Researcher: The target is a DUF6966 domain-containing protein from Vibrio, possibly a single domain of it: MKNISSIVSEMIELLETYGYFDWAKALKSNVSYMSDSPTEAKSRIVSMYGGMGSLNDIVLHQNGVPNLKDNLRFSELRSELYNICIK

The starting binder is a nanobody, numbered sequentially along its chain: QVQLQESGGGLVQAGGSLRLSCAASGGTSNIYIMAWFRQAPGKAREFAAGIFVKIGITDYEDSVKGRFTISRDNAKNTMYLQMNSLKPEDTAVYYCAALARDTDGTYGPGMLLIYWGKGTQVTVSS

Computed backbone of the complex, before any changes:
Amino acid sequence: MKNISSIVSEMIELLETYGYFDWAKALKSNVSYMSDSPTEAKSRIVSMYGGMGSLNDIVLHQNGVPNLKDNLRFSELRSELYNICIK
Amino acid sequence: QVQLQESGGGLVQAGGSLRLSCAASGGTSNIYIMAWFRQAPGKAREFAAGIFVKIGITDYEDSVKGRFTISRDNAKNTMYLQMNSLKPEDTAVYYCAALARDTDGTYGPGMLLIYWGKGTQVTVSS
């Protein structure tokens, strides 16, 4: 069973690799609540999922060319994180 | 929503060829990526080949590059994997996968999800 920190850490690496630094910072900030308030951390992370312009819309591009394997991996992590946080 | 059905697996001698098919149905206009993964006995499922559906860019794992060719028939919503010069280490269950937007809006409208087929067995004998 993967924990939230492991999933978020891998997502942050992918986001930073592709230059999505504001998203990576937001994930870092929200997951930092896990030690003191896991419920608050999960609620903050869930709020990052939504409509247009949310975490849901991210497609990883480098120099205008999307990376196939990294987008598959990021999508797997994104859905795993959501599912853990809504439990 | 998106459903994937693999076919074309079987037993083949080393050096031989097989062609796998993956028929996609349900919301196929929302598919970004189609890919083949494979899982050998006792090992993790691994990426083998994939294609960006709309722009046609392909990618291959190094171990299959030059031997496997991915293609797609858009009219039939079917992806193919032509596997040539097969080796015993290619023995695996081959899974079709698709990265597609969730049209149900279950949570977060438009979330990109990975959909998986049931897999097809490929066995390469020496």

Where does it sit?

Modeller: All structures and outcomes here come from computation, not from experiment. Binder I33, F37, F47 and F52 gather around a helical patch bearing target L68 and L72. In CDR3, Y107 meets target Y82, and M111 lies against target Y49 and N56. Salt bridges join binder E61 to target K69 and binder R101 to target D57.

Researcher: What does G108P do in CDR3?

Modeller: Predicted affinity rises, and this mutant becomes the working design. Glycine only grazes target N56, whereas proline rests against target Y49 and Y82. The backbones of binder P109 and L112 gain hydrogen bonds to target N56, and L112 meets target D57. Proline probably both covers the aromatic surface and steadies the loop.

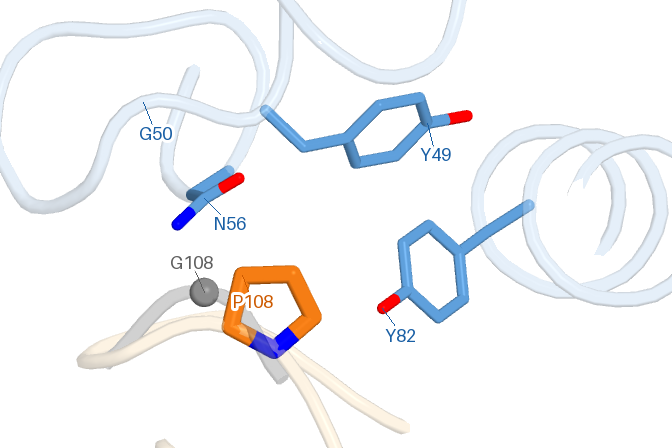
G108P, with the old residue gray, the new one orange, and target Y49, N56 and Y82 blue. Dashes in these pictures mark polar contacts in a single prediction; a bond that most other predictions lack is treated as absent in the text.

Researcher: And L112H, in the same loop?

Modeller: The predicted effect is negative. Leucine lies against target D57 while its backbone hydrogen-bonds to target N56 and R78. The more polar histidine only skims this area, and binder R101 loses its salt bridge to target D57.

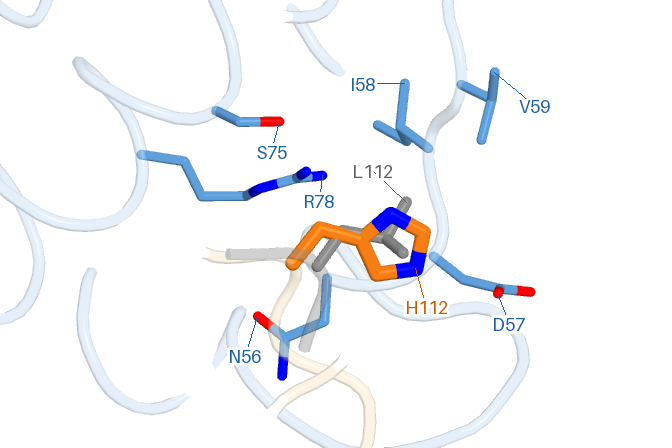
L112H beside target N56, D57, V59 and R78.

Researcher: What about I55P/L112F?

Modeller: Predicted affinity falls. In CDR2, proline gives up a faint contact with target P66. Phenylalanine reaches target V59 and R78 but lacks leucine's backbone hydrogen bonds. Either substitution could be responsible.

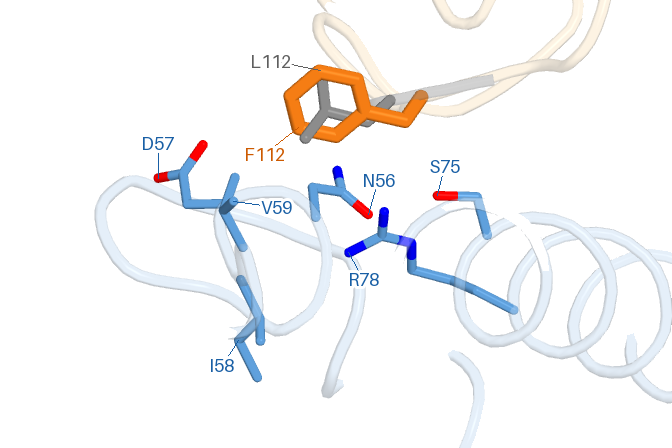
L112F among target N56, D57, V59 and R78.

Researcher: How does G50V/P109S fare?

Modeller: Its predicted effect is negative. Valine in CDR2 makes fuller contact with target L68, and serine trades proline's backbone bond to target N56 for a hydrogen bond to the backbone of target G51. However, binder I33 loses target L68 and L72, and binder F47 loses target K69, which may outweigh the gains.

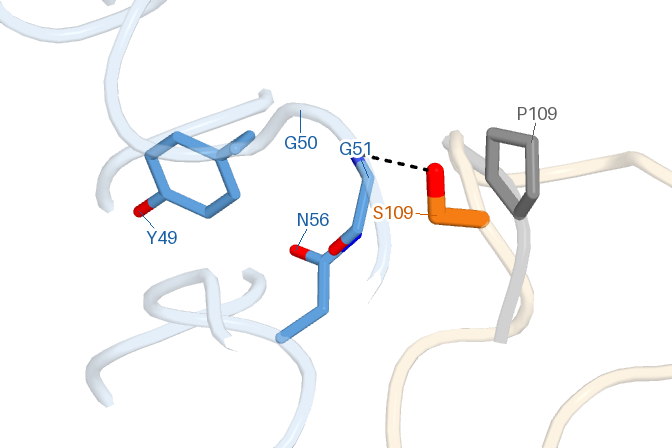
P109S near target G51 and N56.

Researcher: And T106S/I114V, both in CDR3?

Modeller: Predicted affinity is about the same, so the working design stays. Neither residue at binder 106 steadily touches the target, and valine keeps isoleucine's contacts with target L72, S75 and E76. Binder W116 gains a hydrogen bond to target E76, while binder F47 loses target L72.

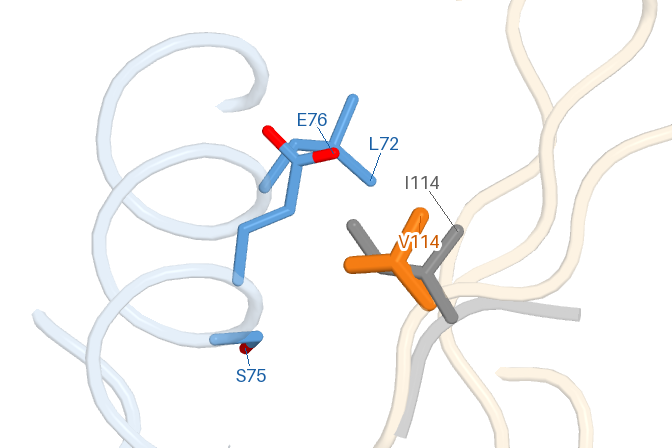
I114V, from T106S/I114V, with target L72, S75 and E76.

Researcher: What does I114V do alone?

Modeller: The predicted effect is neutral, and it is not kept. Valine covers the same target residues, and binder F47 again leaves target L72. Isoleucine's extra carbon seems dispensable.

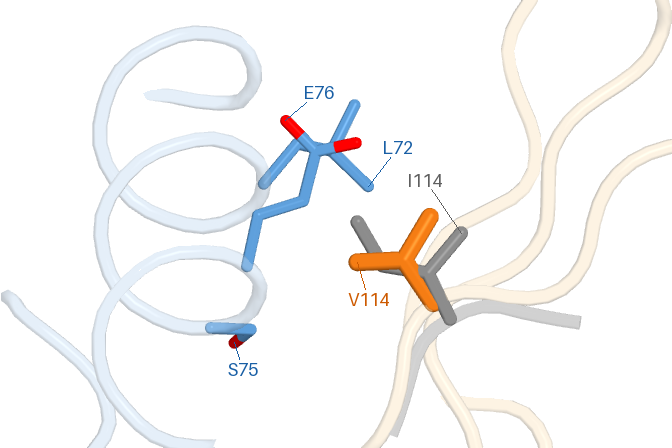
I114V beside target L72, S75 and E76.

Researcher: What happens with L112P?

Modeller: Predicted affinity falls sharply. The pose shifts, proline merely brushes target S79, and binder Y107 loses target Y82 and N83. Proline has no backbone NH to donate and restricts the chain's shape, which plausibly disrupts the bonds leucine makes to target N56 and R78.

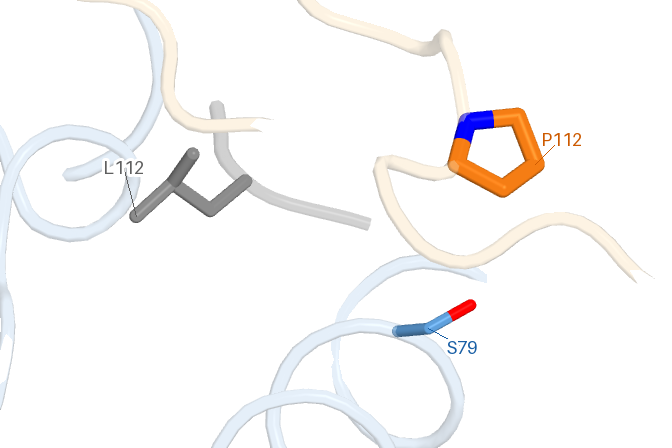
An overlay of L112P, with target S79.

Researcher: And G50R/P108T?

Modeller: The predicted effect is strongly negative, and no reliable binding arrangement emerges. Arginine might crowd target L68, and threonine removes the proline ring from target Y49 and Y82, but without new contacts to compare, the cause stays uncertain.

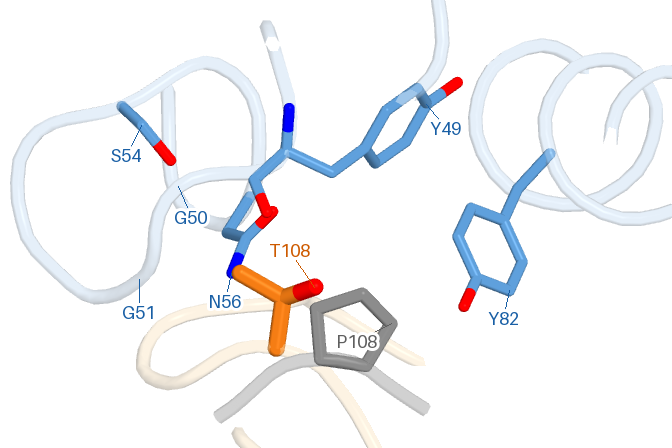
An overlay of P108T, with target Y49, N56 and Y82.

Researcher: What about I33N/M111D?

Modeller: Predicted affinity falls steeply, and the binder cannot be placed with confidence. In the working design, I33 of CDR1 covers target L68 and L72, while M111 spans target Y49, N56, R78 and S79. Burying a polar amide or a charge in these places is probably costly, though their shares cannot be separated.

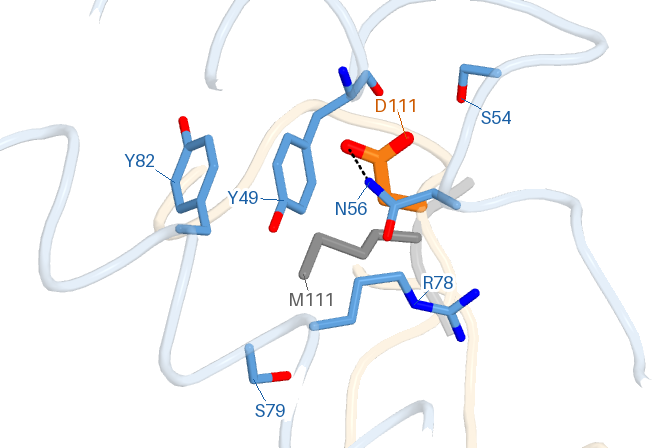
M111D with target Y49, N56, R78 and S79.

Researcher: How does I51L/L112V compare?

Modeller: The predicted effect is negative. Binder position 51, in CDR2, hardly reaches target L68 either way. Valine keeps the backbone bonds to target N56 and R78 and adds one to target S75, but no longer lies against target D57. Backbone bonding alone may not be enough.

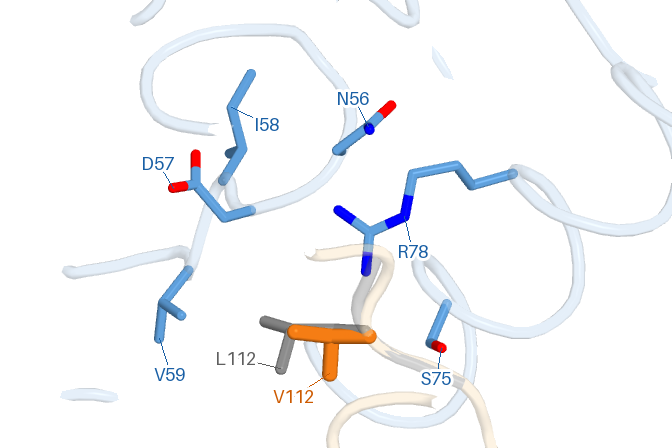
L112V among target N56, D57, S75 and R78.

Researcher: And I114F?

Modeller: Predicted affinity holds about level, and isoleucine stays. Phenylalanine retains target L72 and E76, binder L99 gains target L72 and S75, and binder D59 gains target K69. These gains may offset binder L112 losing its hold on target N56, D57 and R78.

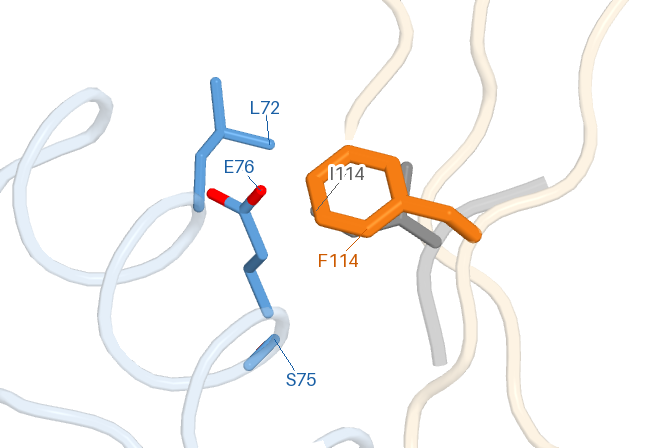
I114F beside target L72, S75 and E76.

Researcher: What comes of I33T/M111L?

Modeller: A large fall in predicted affinity. Threonine still meets target L68 and L72, though with less nonpolar surface. Leucine lacks methionine's contact with target S79, and neighbouring binder L112 loses target N56, D57 and R78. Both substitutions may contribute.

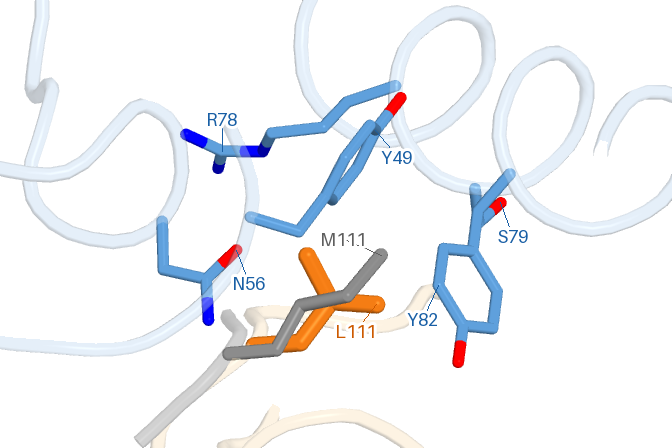
M111L with target Y49, N56, R78 and S79.

Researcher: And I51V?

Modeller: The predicted effect is negligible, so it is not adopted. Both side chains only graze target L68, leaving little to gain or lose.

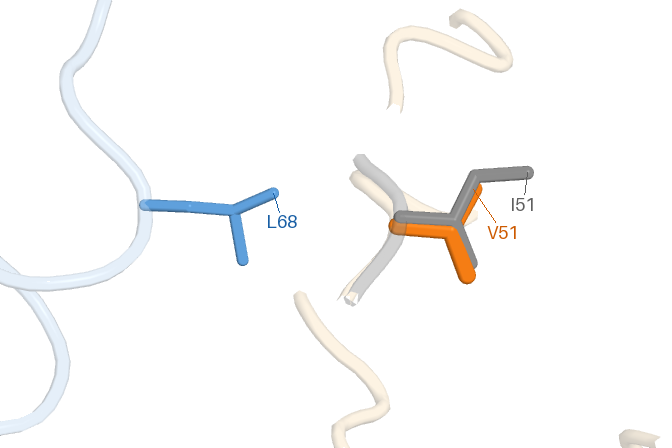
I51V near target L68.

Researcher: What does P108I do?

Modeller: Predicted affinity falls. Isoleucine still covers target Y49 and Y82, but binder P109 and L112 lose their backbone bonds to target N56, and L112 leaves target D57. This suggests that proline matters for loop shape as well as for nonpolar contact.

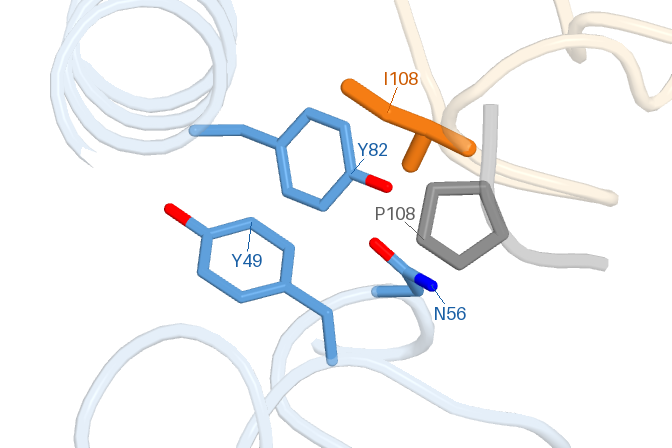
P108I beside target Y49, N56 and Y82.

Researcher: And M111I?

Modeller: Here the predicted effect is negative. Isoleucine keeps target Y49, N56 and R78 but misses target S79, which binder Y107 picks up. As leucine also misses it, methionine's long, unbranched chain seems the better fit.

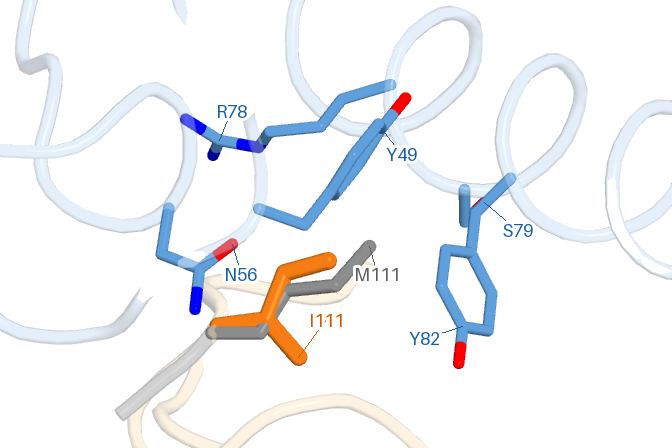
M111I among target Y49, N56, R78 and S79.

Researcher: What about L113V, also in CDR3?

Modeller: Predicted affinity rises, and L113V joins G108P in the working design. Leucine and valine each make only glancing contact with target S79, so the contacts do not explain the gain.

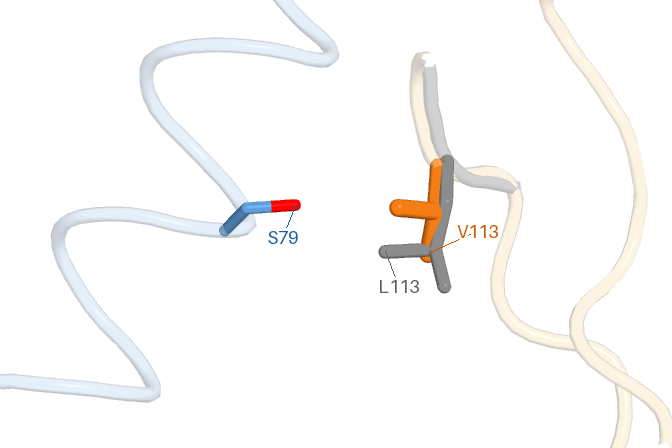
L113V near target S79.

Researcher: How does I33F/L112Q fare?

Modeller: The predicted effect is strongly negative. Phenylalanine keeps target L68 but exchanges target L72 for N71. Glutamine hydrogen-bonds to the backbone of target N56, yet leucine's contacts with target D57 and R78 disappear, and binder R101 loses target M52. Neither substitution can be blamed alone.

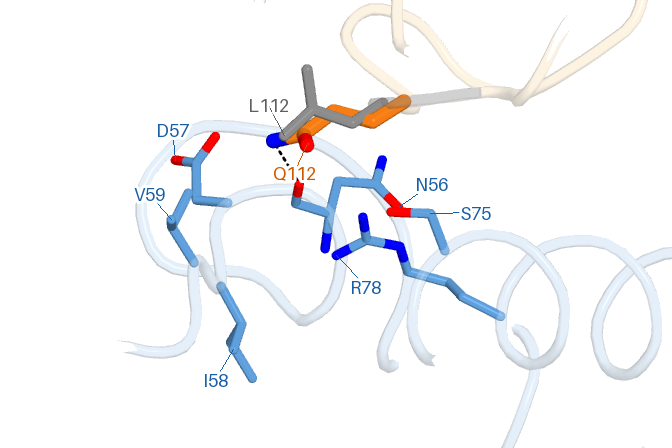
L112Q with target N56, D57 and R78.

Researcher: And L112W?

Modeller: Predicted affinity falls. Tryptophan lies against target D57 and V59, but the backbone bonds to target N56 and R78 are gone, as is binder R101's contact with target M52. The bulky ring may keep the loop from seating closely.

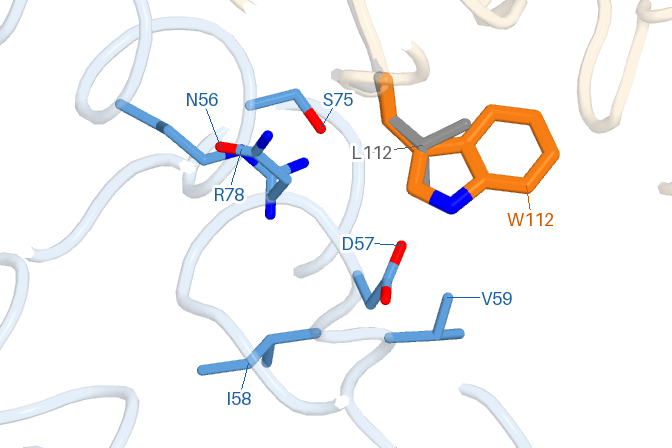
L112W beside target N56, D57, V59 and R78.

Researcher: What about F52L/D104S?

Modeller: The predicted effect is positive, and both enter the working design. In CDR2, leucine contacts target P66 and L68 just as phenylalanine does. Neither residue at CDR3 position 104 has a steady target partner, and binder R101 loses target M52. The contacts reveal neither the reason for the gain nor which substitution supplies it.

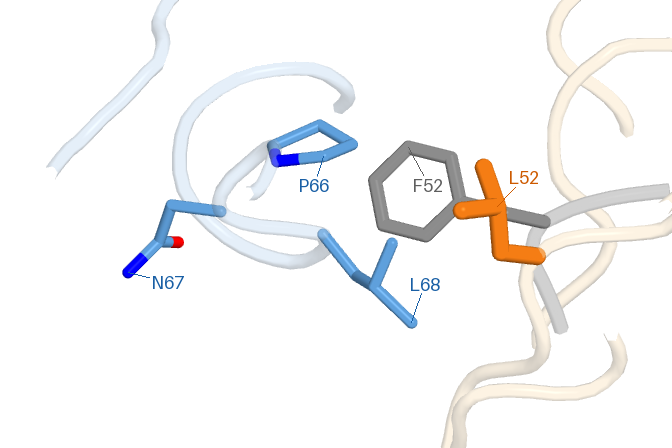
F52L near target P66, N67 and L68.

Researcher: Which design is best overall?

Modeller: The one carrying F52L/D104S/G108P/L113V, with a confidently modelled interface and predicted affinity far above the start: QVQLQESGGGLVQAGGSLRLSCAASGGTSNIYIMAWFRQAPGKAREFAAGILVKIGITDYEDSVKGRFTISRDNAKNTMYLQMNSLKPEDTAVYYCAALARDTSGTYPPGMLVIYWGKGTQVTVSS

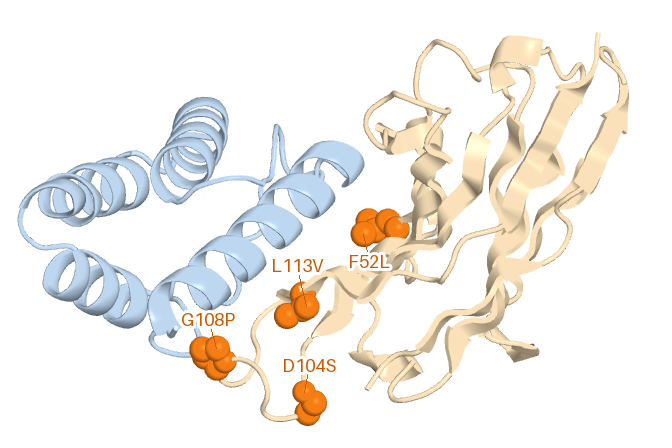
The whole complex, with the target pale blue, the binder pale orange and the substituted side chains as orange spheres.

Researcher: What does this target want from a binder?

Modeller: The predictions favor nonpolar cover for target L68 and L72, supplied by binder I33, F37, F47, L52 and I114, with flanking salt bridges from binder E61 to target K69 and binder R45 to target E76. Binder 114 tolerates valine or phenylalanine. Every mutant altering binder I33 fares much worse, though always alongside another substitution.

In CDR3, they favor proline at 108 against target Y49 and Y82, flexible methionine at 111 reaching target S79, and leucine at 112, which combines contact with target D57 and backbone bonds to target N56 and R78. Binder Y107 adds aromatic contact with target Y82 and a hydrogen bond to target N83, and valine is preferred at binder 113 for unclear reasons. The predictions argue against replacing that proline, putting branched or charged residues at binder 111, or exchanging L112 for proline or an aromatic or polar side chain.